Engineer: The target is an antibiotic biosynthesis monooxygenase from Pseudomonadota: MTIGVVAKLKIKAGHEKEFETVFGELQAAVRANEPGTKQYDLFRSKTDPQTYVVMEQYADAAALDAHRKMPHMAATGPKLMPLLDGAPVIEASDKIS

The starting nanobody, numbered sequentially along its chain, is: EVQLVESGGGLVQPGGSLRLSCAASGRTFDINYMGWFRQAPGQEREFVALIATSTGTTDYSDSAKGRFTISRDNAKNTVYLQMNSLKPEDTGVYFCAALIDWRSPPDYWGQGTQVTVSS

Analyst: All structures and binding effects here are computed by a model, not measured.

Engineer: The first round is I100L in the nanobody's CDR3, where Ile100 rests against target Arg68 and Lys69. Does it help or hurt?

Analyst: It is predicted to hurt, so the starting design remains the baseline. The model can no longer place the nanobody reliably. Leucine only moves a branch of the side chain, which suggests that shape matters here beyond hydrophobicity.

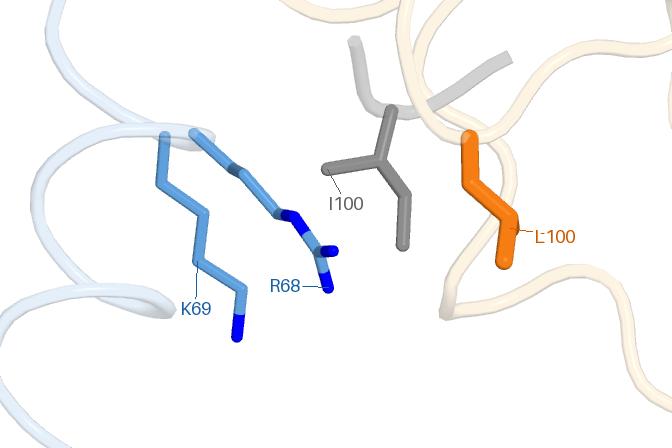
Binder replacement I100L beside target Arg68 and Lys69, with the old side chain gray, the new one orange and target residues blue. Here and below, any dashes link polar atoms that lie close in one sampled model; the text goes by what most predictions agree on, which may be fewer bonds.

Engineer: In CDR1, Tyr33 hydrogen-bonds to the backbone of target Met73 and Ala74 and lies against Ala74. Is Y33G beneficial, detrimental or neutral?

Analyst: Detrimental, by prediction, and it is dropped. The binding position becomes uncertain. Glycine has neither the ring nor the hydroxyl, so it probably gives up a grip on that helix, and it may loosen the loop too.

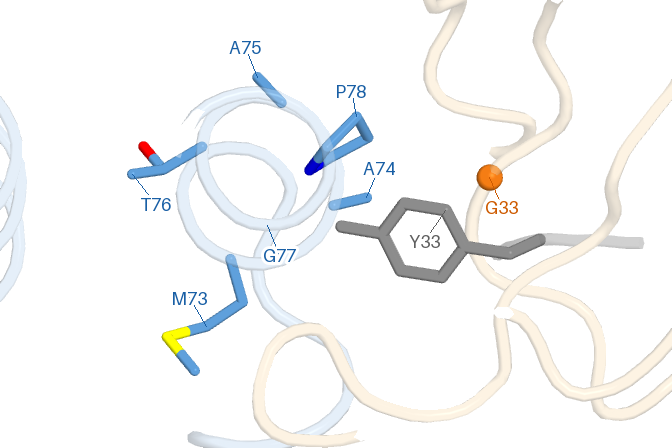
Y33G with the target stretch from Met73 to Pro78.

Engineer: Next are D30Q, N32I and R103N. In CDR1, Asp30 forms a salt bridge with target Lys69, and Asn32 grazes Arg68, Lys69 and Ala74. In CDR3, Arg103 pairs with target Glu56 and touches Met73. What is the impact on binding?

Analyst: Most likely negative, so the baseline stands. No dependable complex emerges. Both charged partners of those salt bridges are removed from the nanobody at once, a plausible cause, but no single replacement can be blamed.

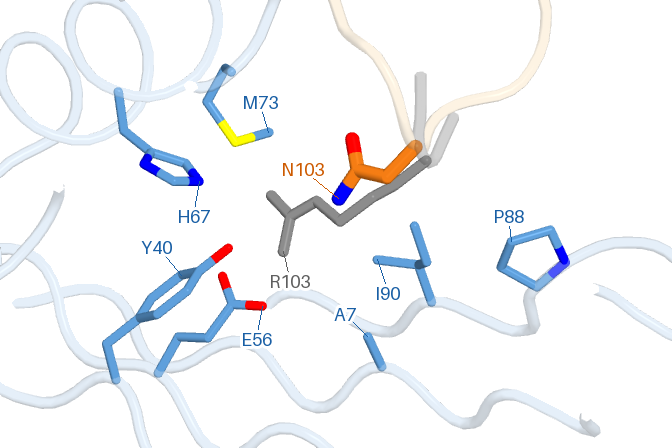
R103N overlaid on the baseline's pose, near target Tyr40, Glu56 and Met73.

Engineer: Should I prioritize D30S, D59S and S104Y? Asp30 has its bridge to target Lys69, Asp59 in CDR2 sits against target Pro78 and Pro82, and Ser104 in CDR3 brushes target Arg68 and Ile90.

Analyst: Yes, predicted binding rises, and this becomes the baseline. Ser30 makes no lasting contact, so the Lys69 bridge appears dispensable. Ser59 keeps both prolines and adds a hydrogen bond to the Pro78 backbone, while Tyr104 leans on Ile90. A neutral hydroxyl may suit those prolines better than a charge, though the three effects are not separated.

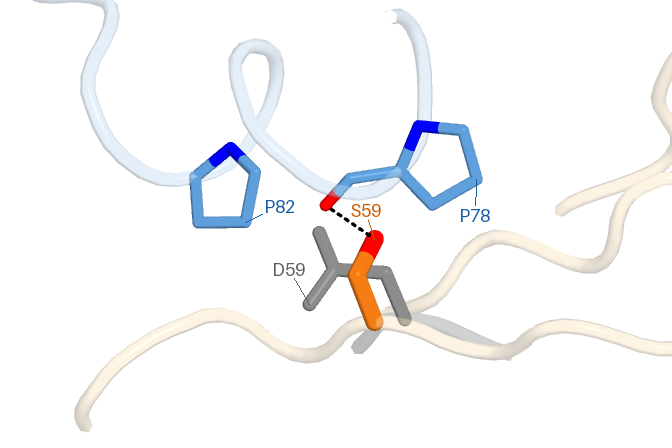
D59S beside target Pro78 and Pro82.

Engineer: Y104S restores the serine, removing the ring that leans on target Ile90. Does that help or hurt?

Analyst: The model says it helps, and it is carried forward. Serine still reaches Ile90, so the ring seems unnecessary, and the earlier gain apparently comes from D30S, D59S or both. The contacts don't explain this improvement, since the nanobody's Tyr33 and Arg103 each lose an interaction.

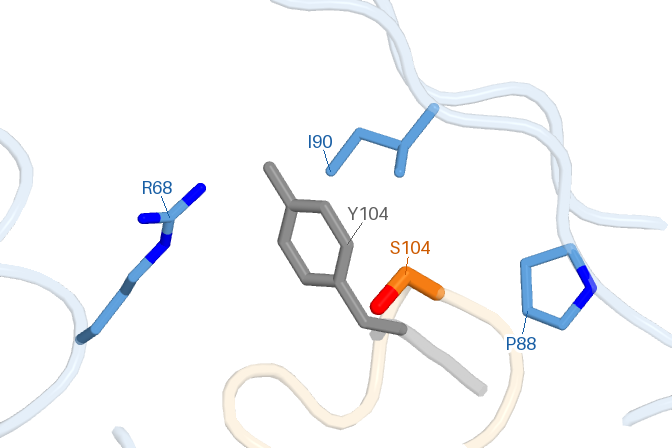
Y104S with target Arg68, Pro88 and Ile90.

Engineer: Now take L50W, I100W, S104L and P105L. Leu50 in CDR2 contacts target Pro78 and Met81. In CDR3, Ile100 skims target Arg68, Ser104 meets Ile90, and Pro105 skims Ala87 and Pro88. Which label fits?

Analyst: Strongly detrimental in the prediction, and none is kept. The model finds no convincing way to dock this variant. All four side chains grow, so crowding is a reasonable guess, and losing the proline may also relax CDR3.

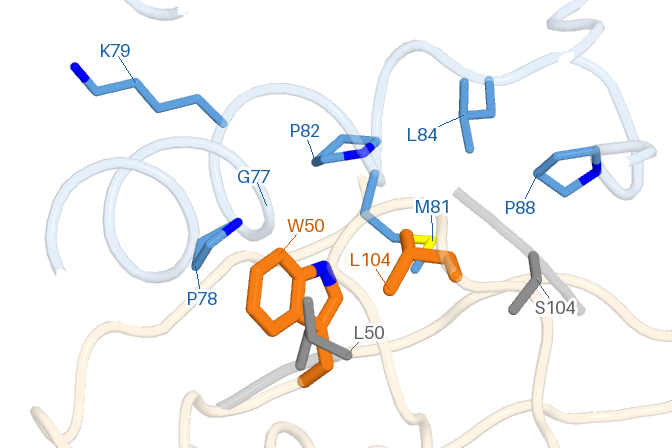
L50W and S104L overlaid on the baseline's pose, with target Pro78, Met81 and Pro88.

Engineer: How would you describe the impact of I100Y alone? Ile100 currently has only a glancing contact with target Arg68.

Analyst: Probably negative, so isoleucine stays. Tyrosine gets no firmer hold on Arg68, while the nanobody's Phe47 loses target Pro82 and its Leu50 loses target Pro78. The ring may shift the fit without adding anything of its own.

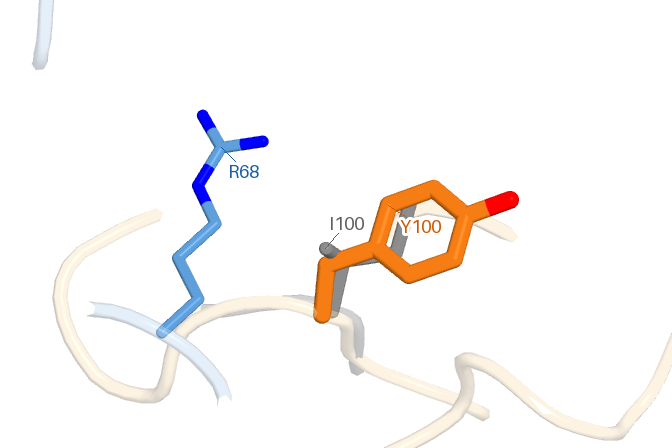
I100Y beside target Arg68.

Engineer: Is the set Y33L, T58Y, W102M and R103K worth prioritizing? Tyr33 bonds to the backbone of target Met73 and touches Ala74 and Gly77, and Thr58 in CDR2 grazes target Pro78. Trp102 in CDR3 lies against target Met73, Thr76, Gly77 and Leu80. Arg103 bridges to target Glu56 and touches Ile90, close to the like charge of Arg68.

Analyst: No, predicted binding falls sharply, and the baseline holds. The docking becomes unreliable. Removing two well-connected aromatic rings is the likeliest cause, but this round cannot judge any replacement individually.

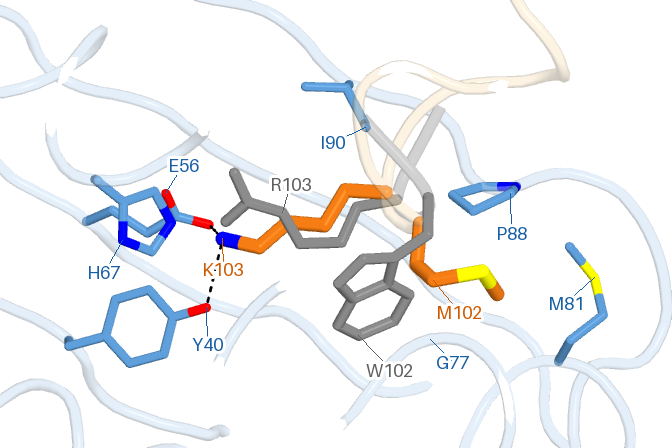
W102M and R103K with target Tyr40, Glu56, Gly77 and Met81.

Engineer: What about R103K by itself, where the arginine pairs with target Glu56 near Arg68? Help or hurt?

Analyst: It is predicted to help, giving a new baseline. Lysine keeps the Glu56 salt bridge, no longer sits close to Arg68, and reaches Ala7 and Leu9 on a target strand. Its slimmer tip probably fits this partly nonpolar site better while easing repulsion. A useful replacement can evidently hide in a losing group.

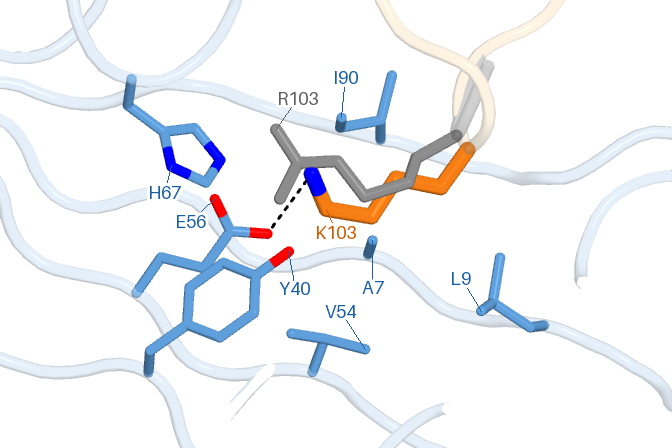
R103K with target Ala7, Leu9, Tyr40 and Glu56.

Engineer: How would you label T55I, T58Y, L99Y and P105V? In CDR2, Thr55 touches target Ala74 and Thr58 grazes Pro78. In CDR3, Leu99 rests on target Met81 and Pro105 on Pro88.

Analyst: Heavily detrimental, according to the model, so they are discarded. Ile55 adds target Ala75, but Tyr58 gains nothing, Tyr99 hardly reaches Met81, and Val105 only brushes Ala87 and Pro88. The nanobody's Trp102 also loses target Leu26, and its Lys103 loses Ala7 and Leu9, suggesting that CDR3 sits less deeply.

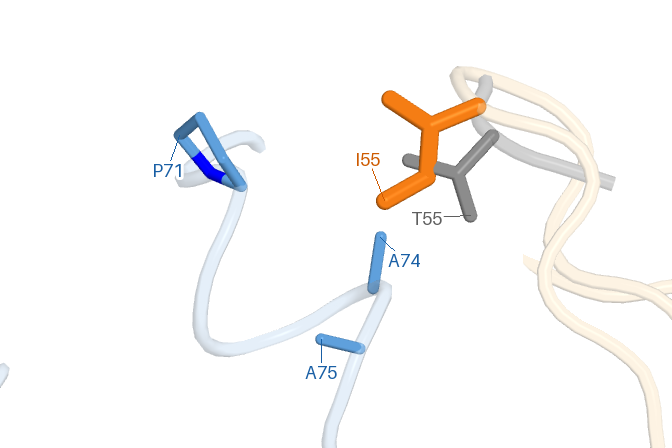
T55I with target Pro71, Ala74 and Ala75.

Engineer: I100Y comes up again, now with Lys103 in place and Ile100 resting on target Arg68. What is its impact?

Analyst: Most likely negligible, and the baseline is unchanged. Tyrosine also rests on Arg68. The nanobody's Trp102 gains target Phe19 while its Asp101 loses a salt bridge to Arg68, and these may cancel. The effect of this replacement seems to depend on its surroundings.

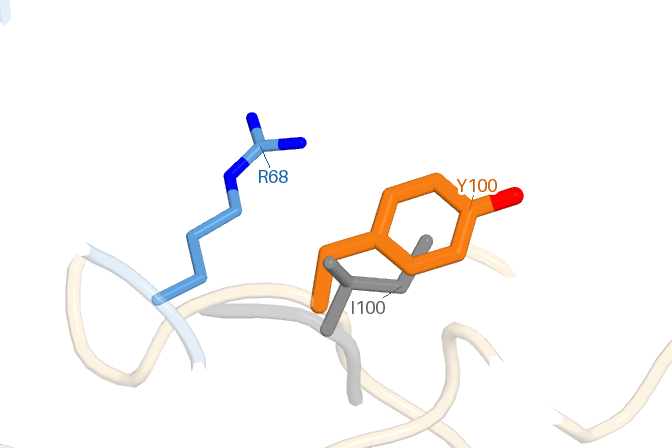
I100Y with target Arg68.

Engineer: Should I prioritize S59P, D101N, S104R and P105M? Ser59 bonds to the backbone of target Pro78 and contacts Pro82. Asp101 bridges to target Arg68, Ser104 touches Ile90, and Pro105 touches Pro88.

Analyst: No, expected binding drops steeply, so none is adopted. The model cannot settle on a placement. Proline cannot donate serine's hydrogen bond, and removing an acid while adding arginine makes CDR3 more positive near Arg68. Either could contribute.

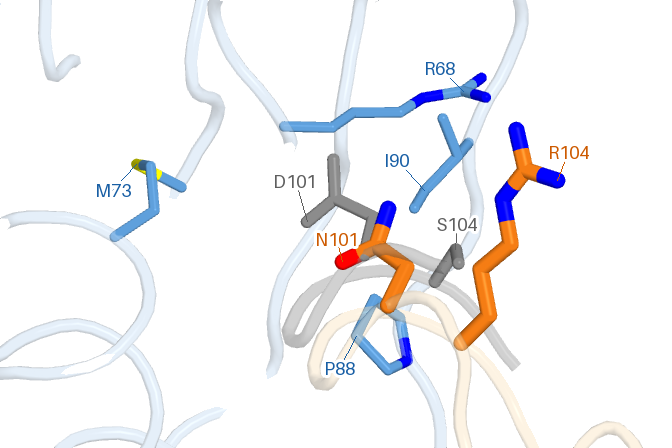
S104R and D101N with target Arg68, Met73, Pro88 and Ile90.

Engineer: Do L50V, A52V, L99I and I100Y help or hurt? In CDR2, Leu50 contacts target Pro78 and Met81, and Ala52 contacts Ala74. Leu99 lies on target Met81 and Ile100 on Arg68.

Analyst: Together they help in the prediction, and all four enter the baseline. Val50 and Ile99 keep Met81, Val52 spans Ala74 and Pro78, and Tyr100 only skims Arg68. The nanobody's Asn32 gains a hydrogen bond to the Arg68 backbone, and its Tyr33 settles against target Ala74 and Gly77. Compact branched side chains may seat the helical surface more snugly, but the credit belongs to the group.

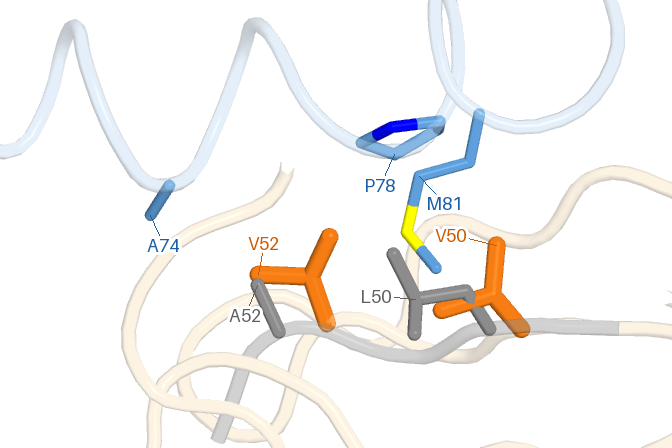
L50V and A52V with target Ala74, Pro78 and Met81.

Engineer: Trp102 is now surrounded by target Leu9, Phe19, Phe23, Leu26, Met73, Thr76, Gly77, Leu80 and Met81. Is W102L beneficial, detrimental or neutral?

Analyst: It is predicted to be severely detrimental, so tryptophan stays. No trustworthy binding arrangement remains. Leucine is hydrophobic but probably too small to fill this pocket, which also fits the poor result of the group containing W102M.

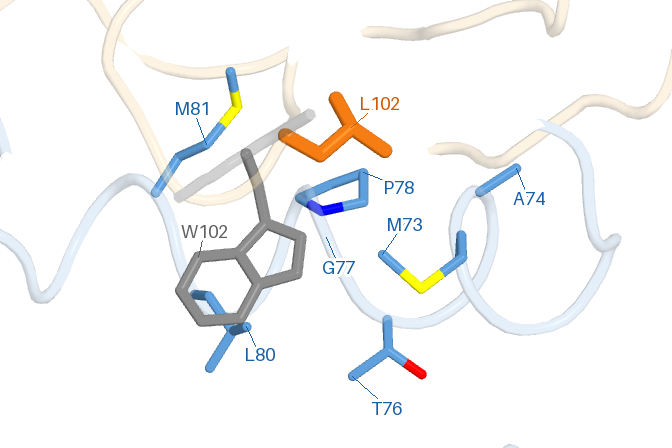
W102L with target Met73, Thr76, Gly77, Leu80 and Met81.

Engineer: What is the impact of V52I, T58A and D101E? Val52 contacts target Ala74 and Pro78, Thr58 grazes Pro78, and Asp101 now only brushes target Met73 and Ile90.

Analyst: Very negative, most likely, and the baseline stays. Ile52 adds target Ala75, and Ala58 makes no steady contact. Glu101 bridges to target Arg68 but also approaches the like charge of Glu56. The nanobody's Thr57 loses target Pro78, its Trp102 loses Thr76, and its Lys103 loses a hydrogen bond to Tyr40. The longer acid may disturb the lysine's site, though its effect is not isolated.

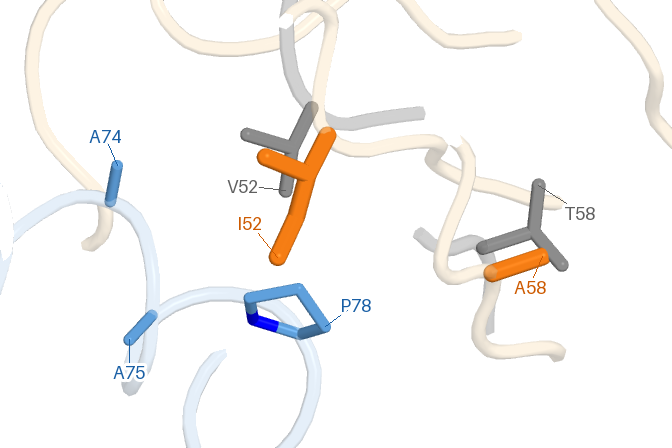
V52I and T58A with target Ala74, Ala75 and Pro78.

Engineer: Thr57 in CDR2 sits against target Pro78. Should I prioritize T57M?

Analyst: There is no particular reason to, as predicted binding is about the same, and threonine is retained. Methionine still touches Pro78, so its extra length seems to add nothing. The Lys103 hydrogen bond to target Tyr40 disappears here too, so that loss alone probably doesn't explain the previous round.

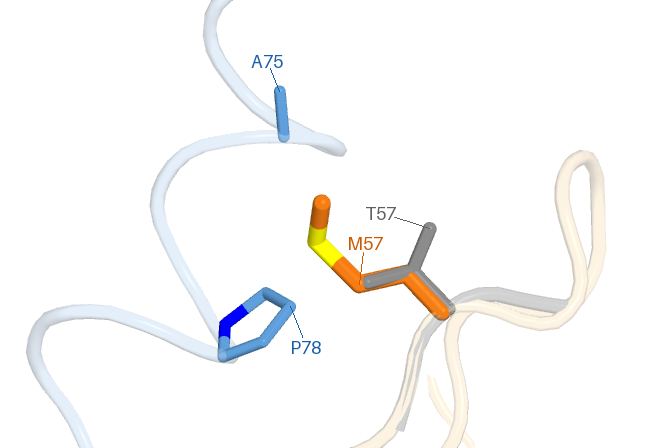
T57M beside target Ala75 and Pro78.

Engineer: Which design comes out best?

Analyst: The one carrying D30S, L50V, A52V, D59S, L99I, I100Y and R103K. It is predicted to bind far better than the start, with a confidently modelled interface. Its sequence is: EVQLVESGGGLVQPGGSLRLSCAASGRTFSINYMGWFRQAPGQEREFVAVIVTSTGTTSYSDSAKGRFTISRDNAKNTVYLQMNSLKPEDTGVYFCAAIYDWKSPPDYWGQGTQVTVSS

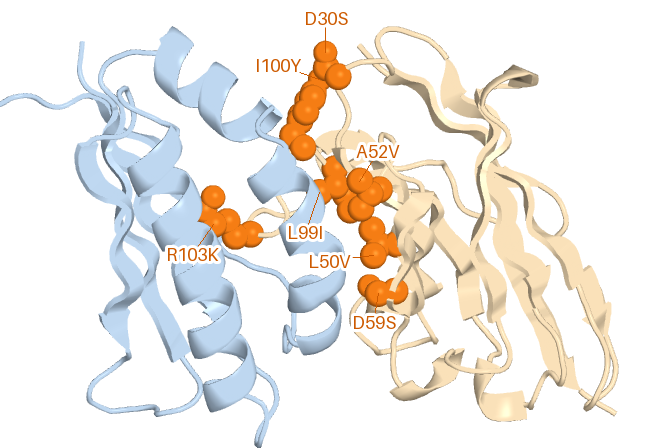
The whole final complex, with the target pale blue, the binder pale orange and side chains that differ from the start as orange spheres.

Engineer: What does this target want from a binder?

Analyst: The predictions favor two CDR3 anchors. Tryptophan at 102 fills the hydrophobic pocket lined by target Phe19, Phe23, Leu26 and Leu80. Lysine at 103, preferred over arginine, pairs with target Glu56 beside Ala7, Tyr40 and Val54.

Around them, they favor tyrosine at 33, bonding to the backbone of target Met73 and Gly77, and nonpolar cover for target Ala74, Pro78, Met81 and Pro82 from the nanobody's Val50, Val52, Ile99 and framework Phe47. Small side chains suit 59 and 104, where serines meet target Pro78 and Ile90. The support for 50, 52, 59 and 99 comes only from grouped replacements.

They argue against shrinking Tyr33 or Trp102 and against adding bulk at several positions at once. Every group that replaces Asp101 or Pro105 also fares badly, so both are safer left alone. Extra salt bridges to target Arg68 or Lys69 appear less valuable than keeping the tryptophan and lysine well seated.